User: What is the target?

Reply: It is a UspA domain protein from Actinomycetota, possibly one domain of a longer chain. The binder is a 114-residue nanobody.

User: Here is the target sequence: MSIVLGYDESPGAQRALAQAVDIARLLGETLVVVYADEPPSRMGEEFTAHTEALAERGRHALSDATAIAQAAGVSVKVELVSERPAQALLDVADRCDARLIVVGTYGESPLRSAILGSTPHKLLHWSSRPVLCVPPPAQEPG

And the starting nanobody: QVQLVESGGGLVQAGGSLRLSCAASGSIVSTYNMGWYRQAPGKQRELVAAILTNGSTAYADSVKGRFTLSRDNAKNTVYLQMNSLKPEDTAVYYCNVVASRGYWGQGTQVTVSS

Modelled complex:
Amino acid sequence: MSIVLGYDESPGAQRALAQAVDIARLLGETLVVVYADEPPSRMGEEFTAHTEALAERGRHALSDATAIAQAAGVSVKVELVSERPAQALLDVADRCDARLIVVGTYGESPLRSAILGSTPHKLLHWSSRPVLCVPPPAQEPG
Amino acid sequence: QVQLVESGGGLVQAGGSLRLSCAASGSIVSTYNMGWYRQAPGKQRELVAAILTNGSTAYADSVKGRFTLSRDNAKNTVYLQMNSLKPEDTAVYYCNVVASRGYWGQGTQVTVSS
Repeated sequence: MSIVLGYDESPGAQRALAQAVDIARLLGETLVVVYADEPPSRMGEEFTAHTEALAERGRHALSDATAIAQAAGVSVKVELVSERPAQALLDVADRCDARLIVVGTYGESPLRSAILGSTPHKLLHWSSRPVLCVPPPAQEPG
Repeated sequence: QVQLVESGGGLVQAGGSLRLSCAASGSIVSTYNMGWYRQAPGKQRELVAAILTNGSTAYADSVKGRFTLSRDNAKNTVYLQMNSLKPEDTAVYYCNVVASRGYWGQGTQVTVSS
């Protein structure tokens, strides 16, 4: 079985990566890192340039995540998917029979842990698999 | 906006040591997974070492055991201690948040002579 991680450049996704690496290592399971980005709705040269830039960012981010997972002793696979993040995660999780889907939340919103982003919200409604939402840093008793 | 300044590079003989520093703005070092990257002439930039938000470190196989990454959250700085340097380590070294979108400093040149 595998641990599926929704990943991008956001602070929330970076915190999710740290947790997903730890969980995959503890369980001895493969980490599947998914970079998903909805295709642009605009057409023409702007669409082509935007698509190429997004693919380049995805390849870069996945290369970094791969290097980190391998260095931590975790078996890793990567997926660059041109699709909305929640749908991509559901599809990949079904294909690899995932034990768990790991995602971040909106990390820099003023309405921190009380508001889920669209990806975790959709996963909680449509996933038949456990979903781990990694919150912003905890606010300890002060 | 992320601002990162690399320093500490130089010319050193094989077997020598250098310590690189990366001073960052704000609370970036405590908030993000941080990485050191290097780019040798004619090669792509590659991740060399990373320190994750939970404190775990990861190293490329080519440097494991020789390089040590650490961070000082109070100074918002990460360090890369490079020991037992080899000519193959010659590169421009960059510090950045992991999976950064497009901002890279000038880096710091490390040259290891045989």

Where is the site?

Reply: It lies mostly on helices, with target Q14, A18 and D22 along one stretch and D64, I68 and A71 along another. Numbering is sequential along each chain, rather than following an antibody scheme. All structures and binding outcomes here are predictions, not measurements.

User: Each mutant replaces one binder residue in the parent sequence, the best design so far. What does A99->V do in CDR3?

Reply: It ranks worse. Alanine rests against target Y7 and A61, and its backbone hydrogen-bonds to D64. The valine mutant has no reliable pose, so crowding by the branched side chain is only a guess.

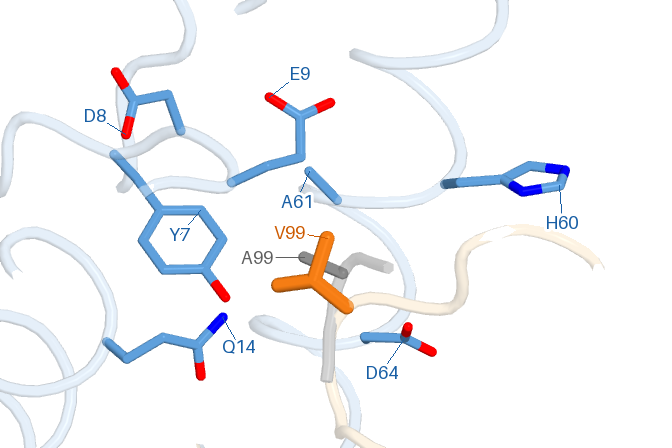
A99->V near target Y7, A61 and D64, with the old side chain gray, the new one orange and target residues blue. Here and below, any dashes link polar atoms that lie close in one sampled model; a bond that most other predictions lack is treated as absent in the text.

User: And V98->G next door?

Reply: Predicted affinity rises. Valine touches target D64 and I68 and makes a backbone hydrogen bond to Q14, while glycine only grazes Q14 and D64. However, binder N33 gains a hydrogen bond to Q14 and binder L52 reaches V21, though binder A50 leaves I68. Removing bulk may let the nanobody settle differently. G98 joins the parent sequence.

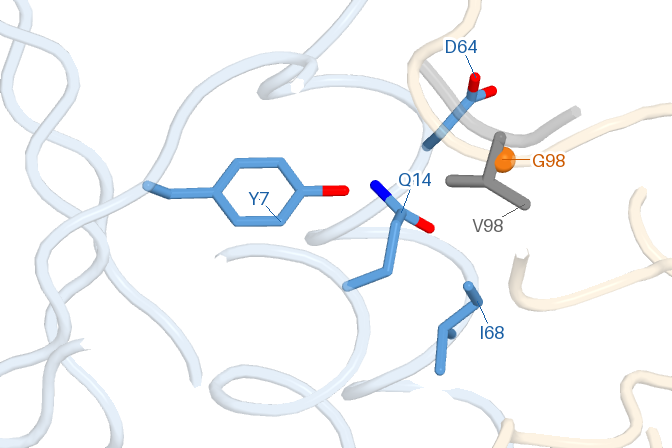
V98->G beside target Q14, D64 and I68.

User: What about N33->D in CDR1?

Reply: It ranks far lower, with no dependable pose. Asparagine hydrogen-bonds to target Q14, including its backbone. Aspartate has a similar shape but is charged and cannot donate a hydrogen bond, which probably explains the loss.

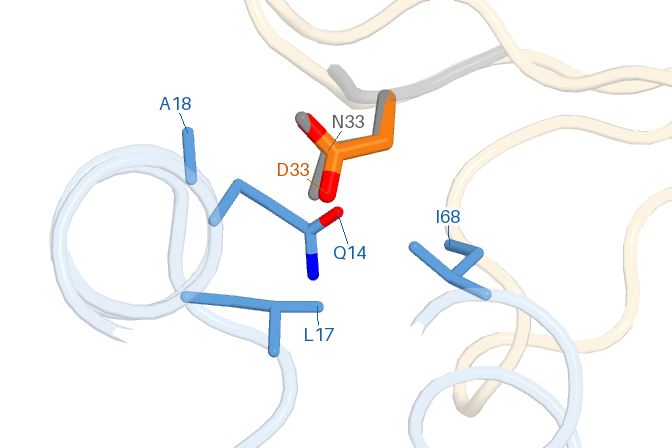
N33->D laid onto the earlier design's pose, near target Q14 and A18.

User: How does N54->Q fare in CDR2?

Reply: It is computed to be unfavorable. Both amides touch target A18 and hydrogen-bond to its backbone and to D22. The longer one may shift the binder: its T53 gains contact with R15, but its Y37 loses a hydrogen bond to D64 and its L52 leaves I68.

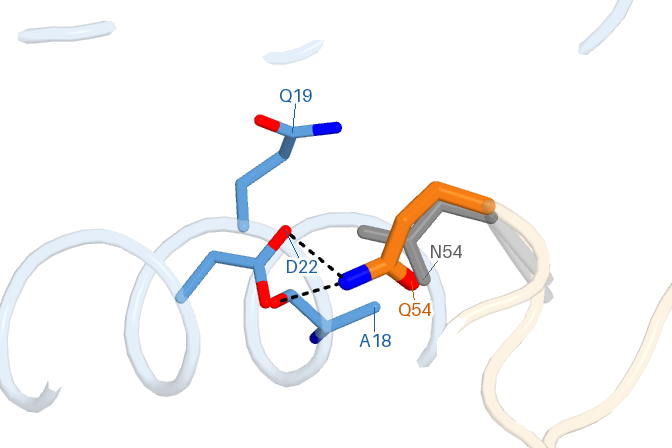
N54->Q beside target A18 and D22.

User: And N54->S?

Reply: This is predicted to boost binding. Serine gives up the contacts with target A18 but keeps the hydrogen bond to D22, suggesting that a compact donor is enough. Binder A99 gains contact with D64, while binder T31 and L52 lose P11 and I68, respectively. S54 is carried forward.

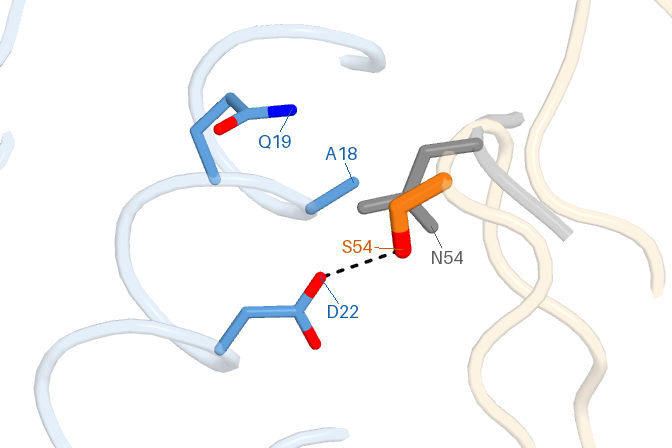
N54->S beside target A18 and D22.

User: What happens with G98->R?

Reply: Predicted affinity falls sharply. Where glycine just brushes target Q14, arginine lies against it and forms salt bridges with E9 and D64, but binder A99 loses its contact with D64. Since glycine also outranks valine, space here seems to matter more than charge pairing.

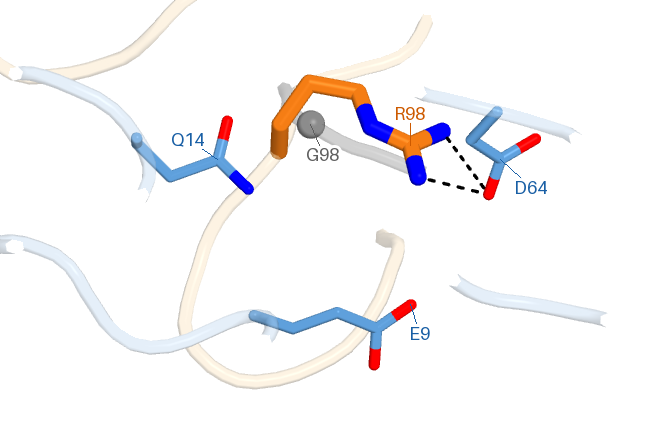
G98->R among target E9, Q14 and D64.

User: What about L52->T in CDR2?

Reply: It ranks far worse, and its pose is uncertain. Leucine covers target A18 and V21, a small hydrophobic patch. Threonine is shorter and more polar, so it probably cannot cover that surface.

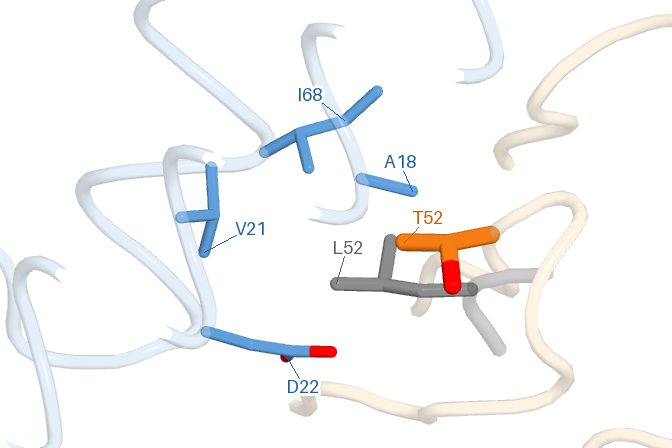
L52->T near target A18 and V21.

User: And T53->S beside it?

Reply: The rank is about the same. Threonine leans on target R15, while serine only skims R15 and A18, and binder R101 gains a salt bridge with E9. The methyl group appears dispensable, but the parent sequence keeps T53.

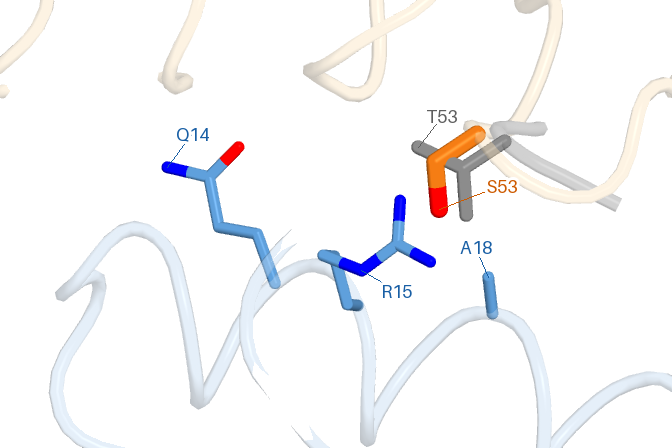
T53->S beside target R15 and A18.

User: What does Y59->L do at the end of CDR2?

Reply: It is predicted to diminish binding. Binder Y59 makes a backbone-to-backbone hydrogen bond with target A71, which leucine hardly reaches. The ring may help hold that stretch of backbone in position.

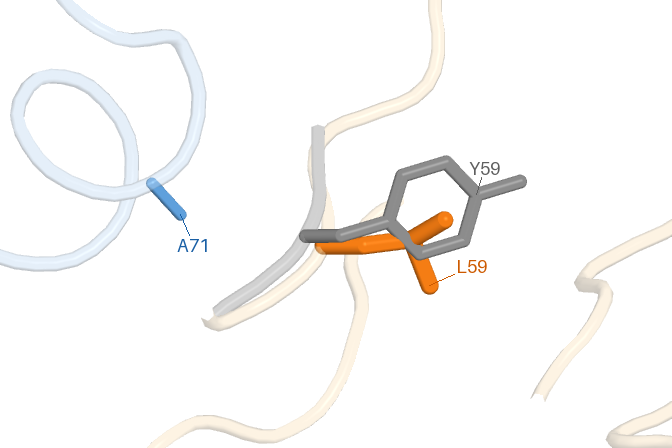
Y59->L next to target A71.

User: How about S54->T?

Reply: Predicted affinity is essentially unchanged. Threonine keeps the hydroxyl's hydrogen bond to target D22 and adds contact with A18, Q19 and D22, while binder A99 loses touch with D64. The extra methyl seems tolerated, and S54 stays.

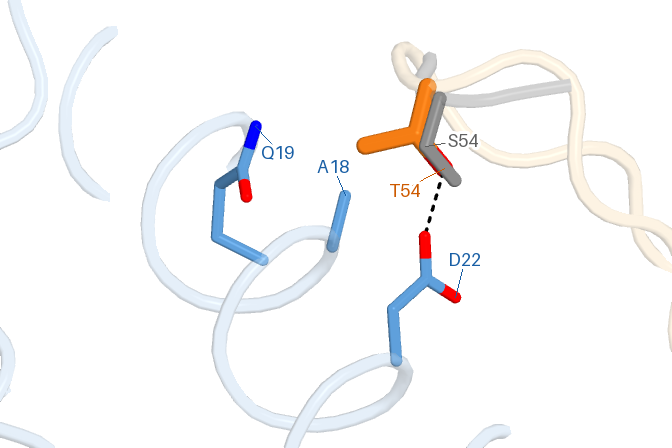
S54->T beside target A18, Q19 and D22.

User: And S54->V?

Reply: That is computed to be strongly unfavorable, and no trustworthy pose emerges. Valine is shaped like threonine but has no hydroxyl, which points to the hydrogen bond with target D22 as the important feature.

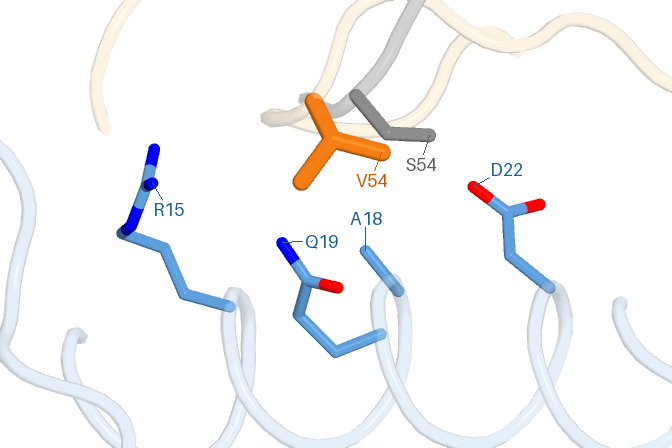
S54->V near target A18, Q19 and D22.

User: What comes of V29->I in CDR1?

Reply: It ranks higher. Neither residue touches the target consistently. Elsewhere, binder R101 gains a salt bridge with target E9 while approaching the like-charged target R57. That bridge also appears with T53->S without a gain, so the contacts leave this result unexplained. I29 enters the parent sequence.

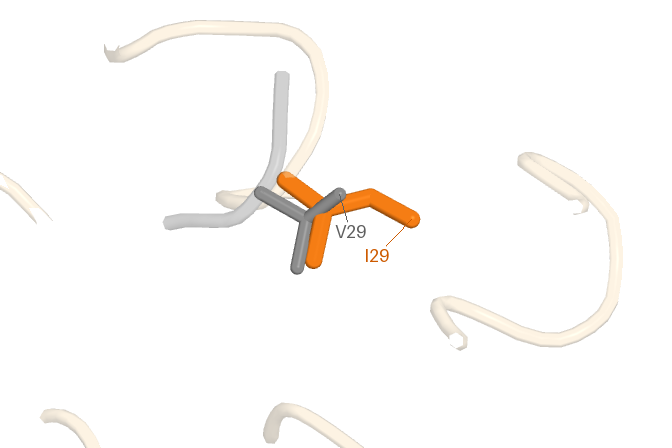
V29->I, with no target residue close enough to be drawn.

User: What about A99->I?

Reply: Predicted affinity falls. Isoleucine keeps alanine's contact with target D64 and adds I68, but binder S100 loses both hydrogen bonds to D64, and binder Y59 loses its backbone bond to A71. Together with the valine mutant, this suggests that branched bulk fits poorly here.

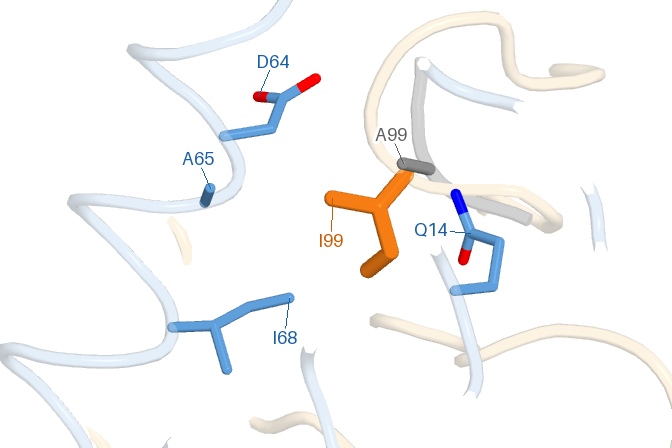
A99->I beside target D64 and I68.

User: And S100->K in CDR3?

Reply: The mutant ranks lower. Serine hydrogen-bonds to target D64 through both backbone and side chain, whereas lysine makes no lasting contact despite its complementary charge. The loop seems to rearrange: binder A99 moves from D64 to E9, and binder R101 meets H60, leaving target R57 and losing its E9 salt bridge.

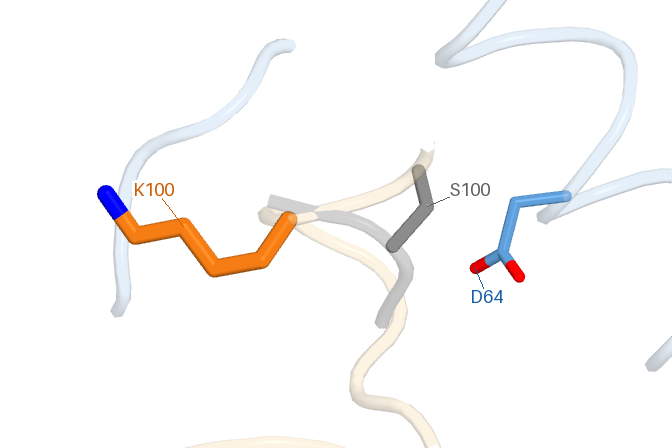
S100->K near target D64.

User: How does N33->Y do?

Reply: It is predicted to diminish binding greatly. Tyrosine touches target Q14 and I68 but lacks asparagine's hydrogen bond to the Q14 backbone. Binder T53 also loses R15, and binder S100 loses its side-chain bond to D64. As with aspartate, the missing amide is a likely cause, here perhaps compounded by bulk.

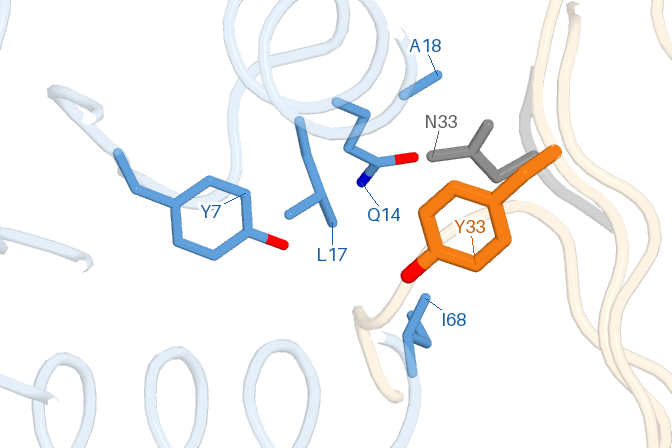
N33->Y near target Q14 and I68.

User: What about T57->D in CDR2?

Reply: It ranks about level. Threonine's backbone hydrogen-bonds to target R25, while aspartate makes only glancing contact and no salt bridge. That bond seems to contribute little, and the parent sequence retains T57.

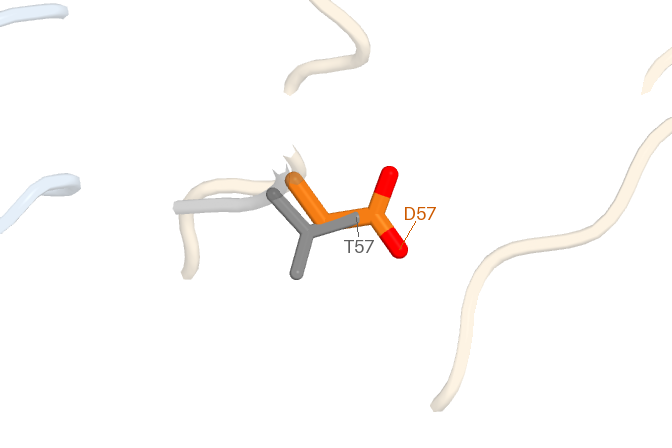
T57->D, with no target residue close enough to be drawn.

User: And S54->D?

Reply: Predicted affinity falls steeply, and the pose is unreliable. Serine can donate a hydrogen bond to target D22, whereas aspartate would bring a second negative charge close to it, so repulsion is plausible.

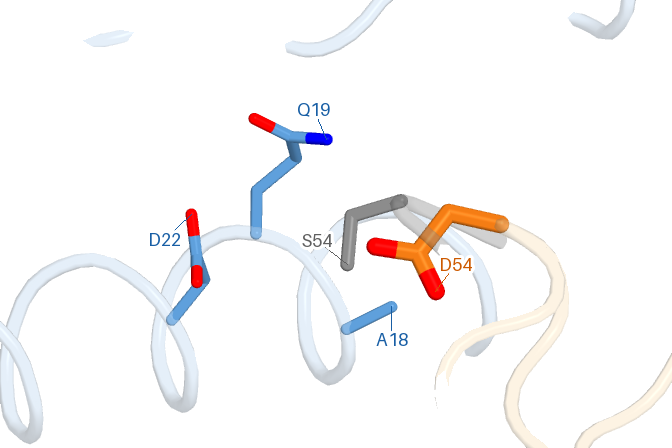
S54->D near target A18, Q19 and D22.

User: Which design is best overall?

Reply: The one carrying V29->I, N54->S and V98->G. It ranks far better than the start, and its predicted interface is moderately confident.

Its sequence is: QVQLVESGGGLVQAGGSLRLSCAASGSIISTYNMGWYRQAPGKQRELVAAILTSGSTAYADSVKGRFTLSRDNAKNTVYLQMNSLKPEDTAVYYCNVGASRGYWGQGTQVTVSS

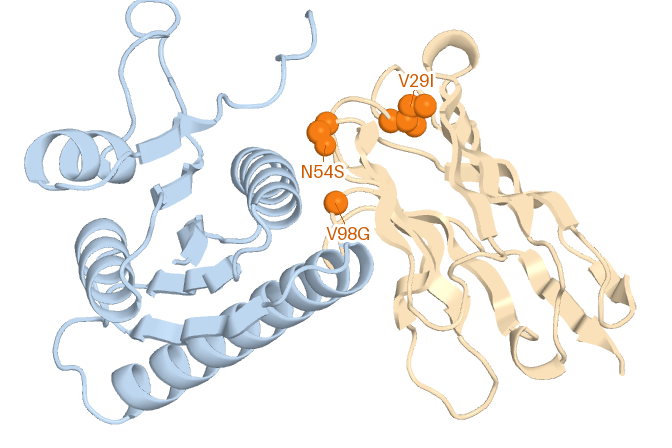
The final complex, with the target pale blue, the binder pale orange and side chains that differ from the start as orange spheres.

User: What does this target want from a binder?

Reply: The predictions favor compact, neutral hydrogen-bond donors around a hydrophobic contact. On the binder, that means asparagine at 33 for the backbone of target Q14, serine or threonine at 54 for D22, serine at 100 for D64, and leucine at 52 over A18 and V21.

They also favor small residues in CDR3, with glycine at 98 and alanine at 99. Tyrosine is preferred at 59, whose backbone meets target A71, and isoleucine at 29 for reasons that remain unclear. Binder positions 53 and 57 tolerate the replacements tried.

The predictions argue against aspartate at 33 or 54, valine or the longer glutamine at 54, threonine at 52, and bulky side chains at 33 or 98 to 100, even those whose charge complements the target's acidic residues.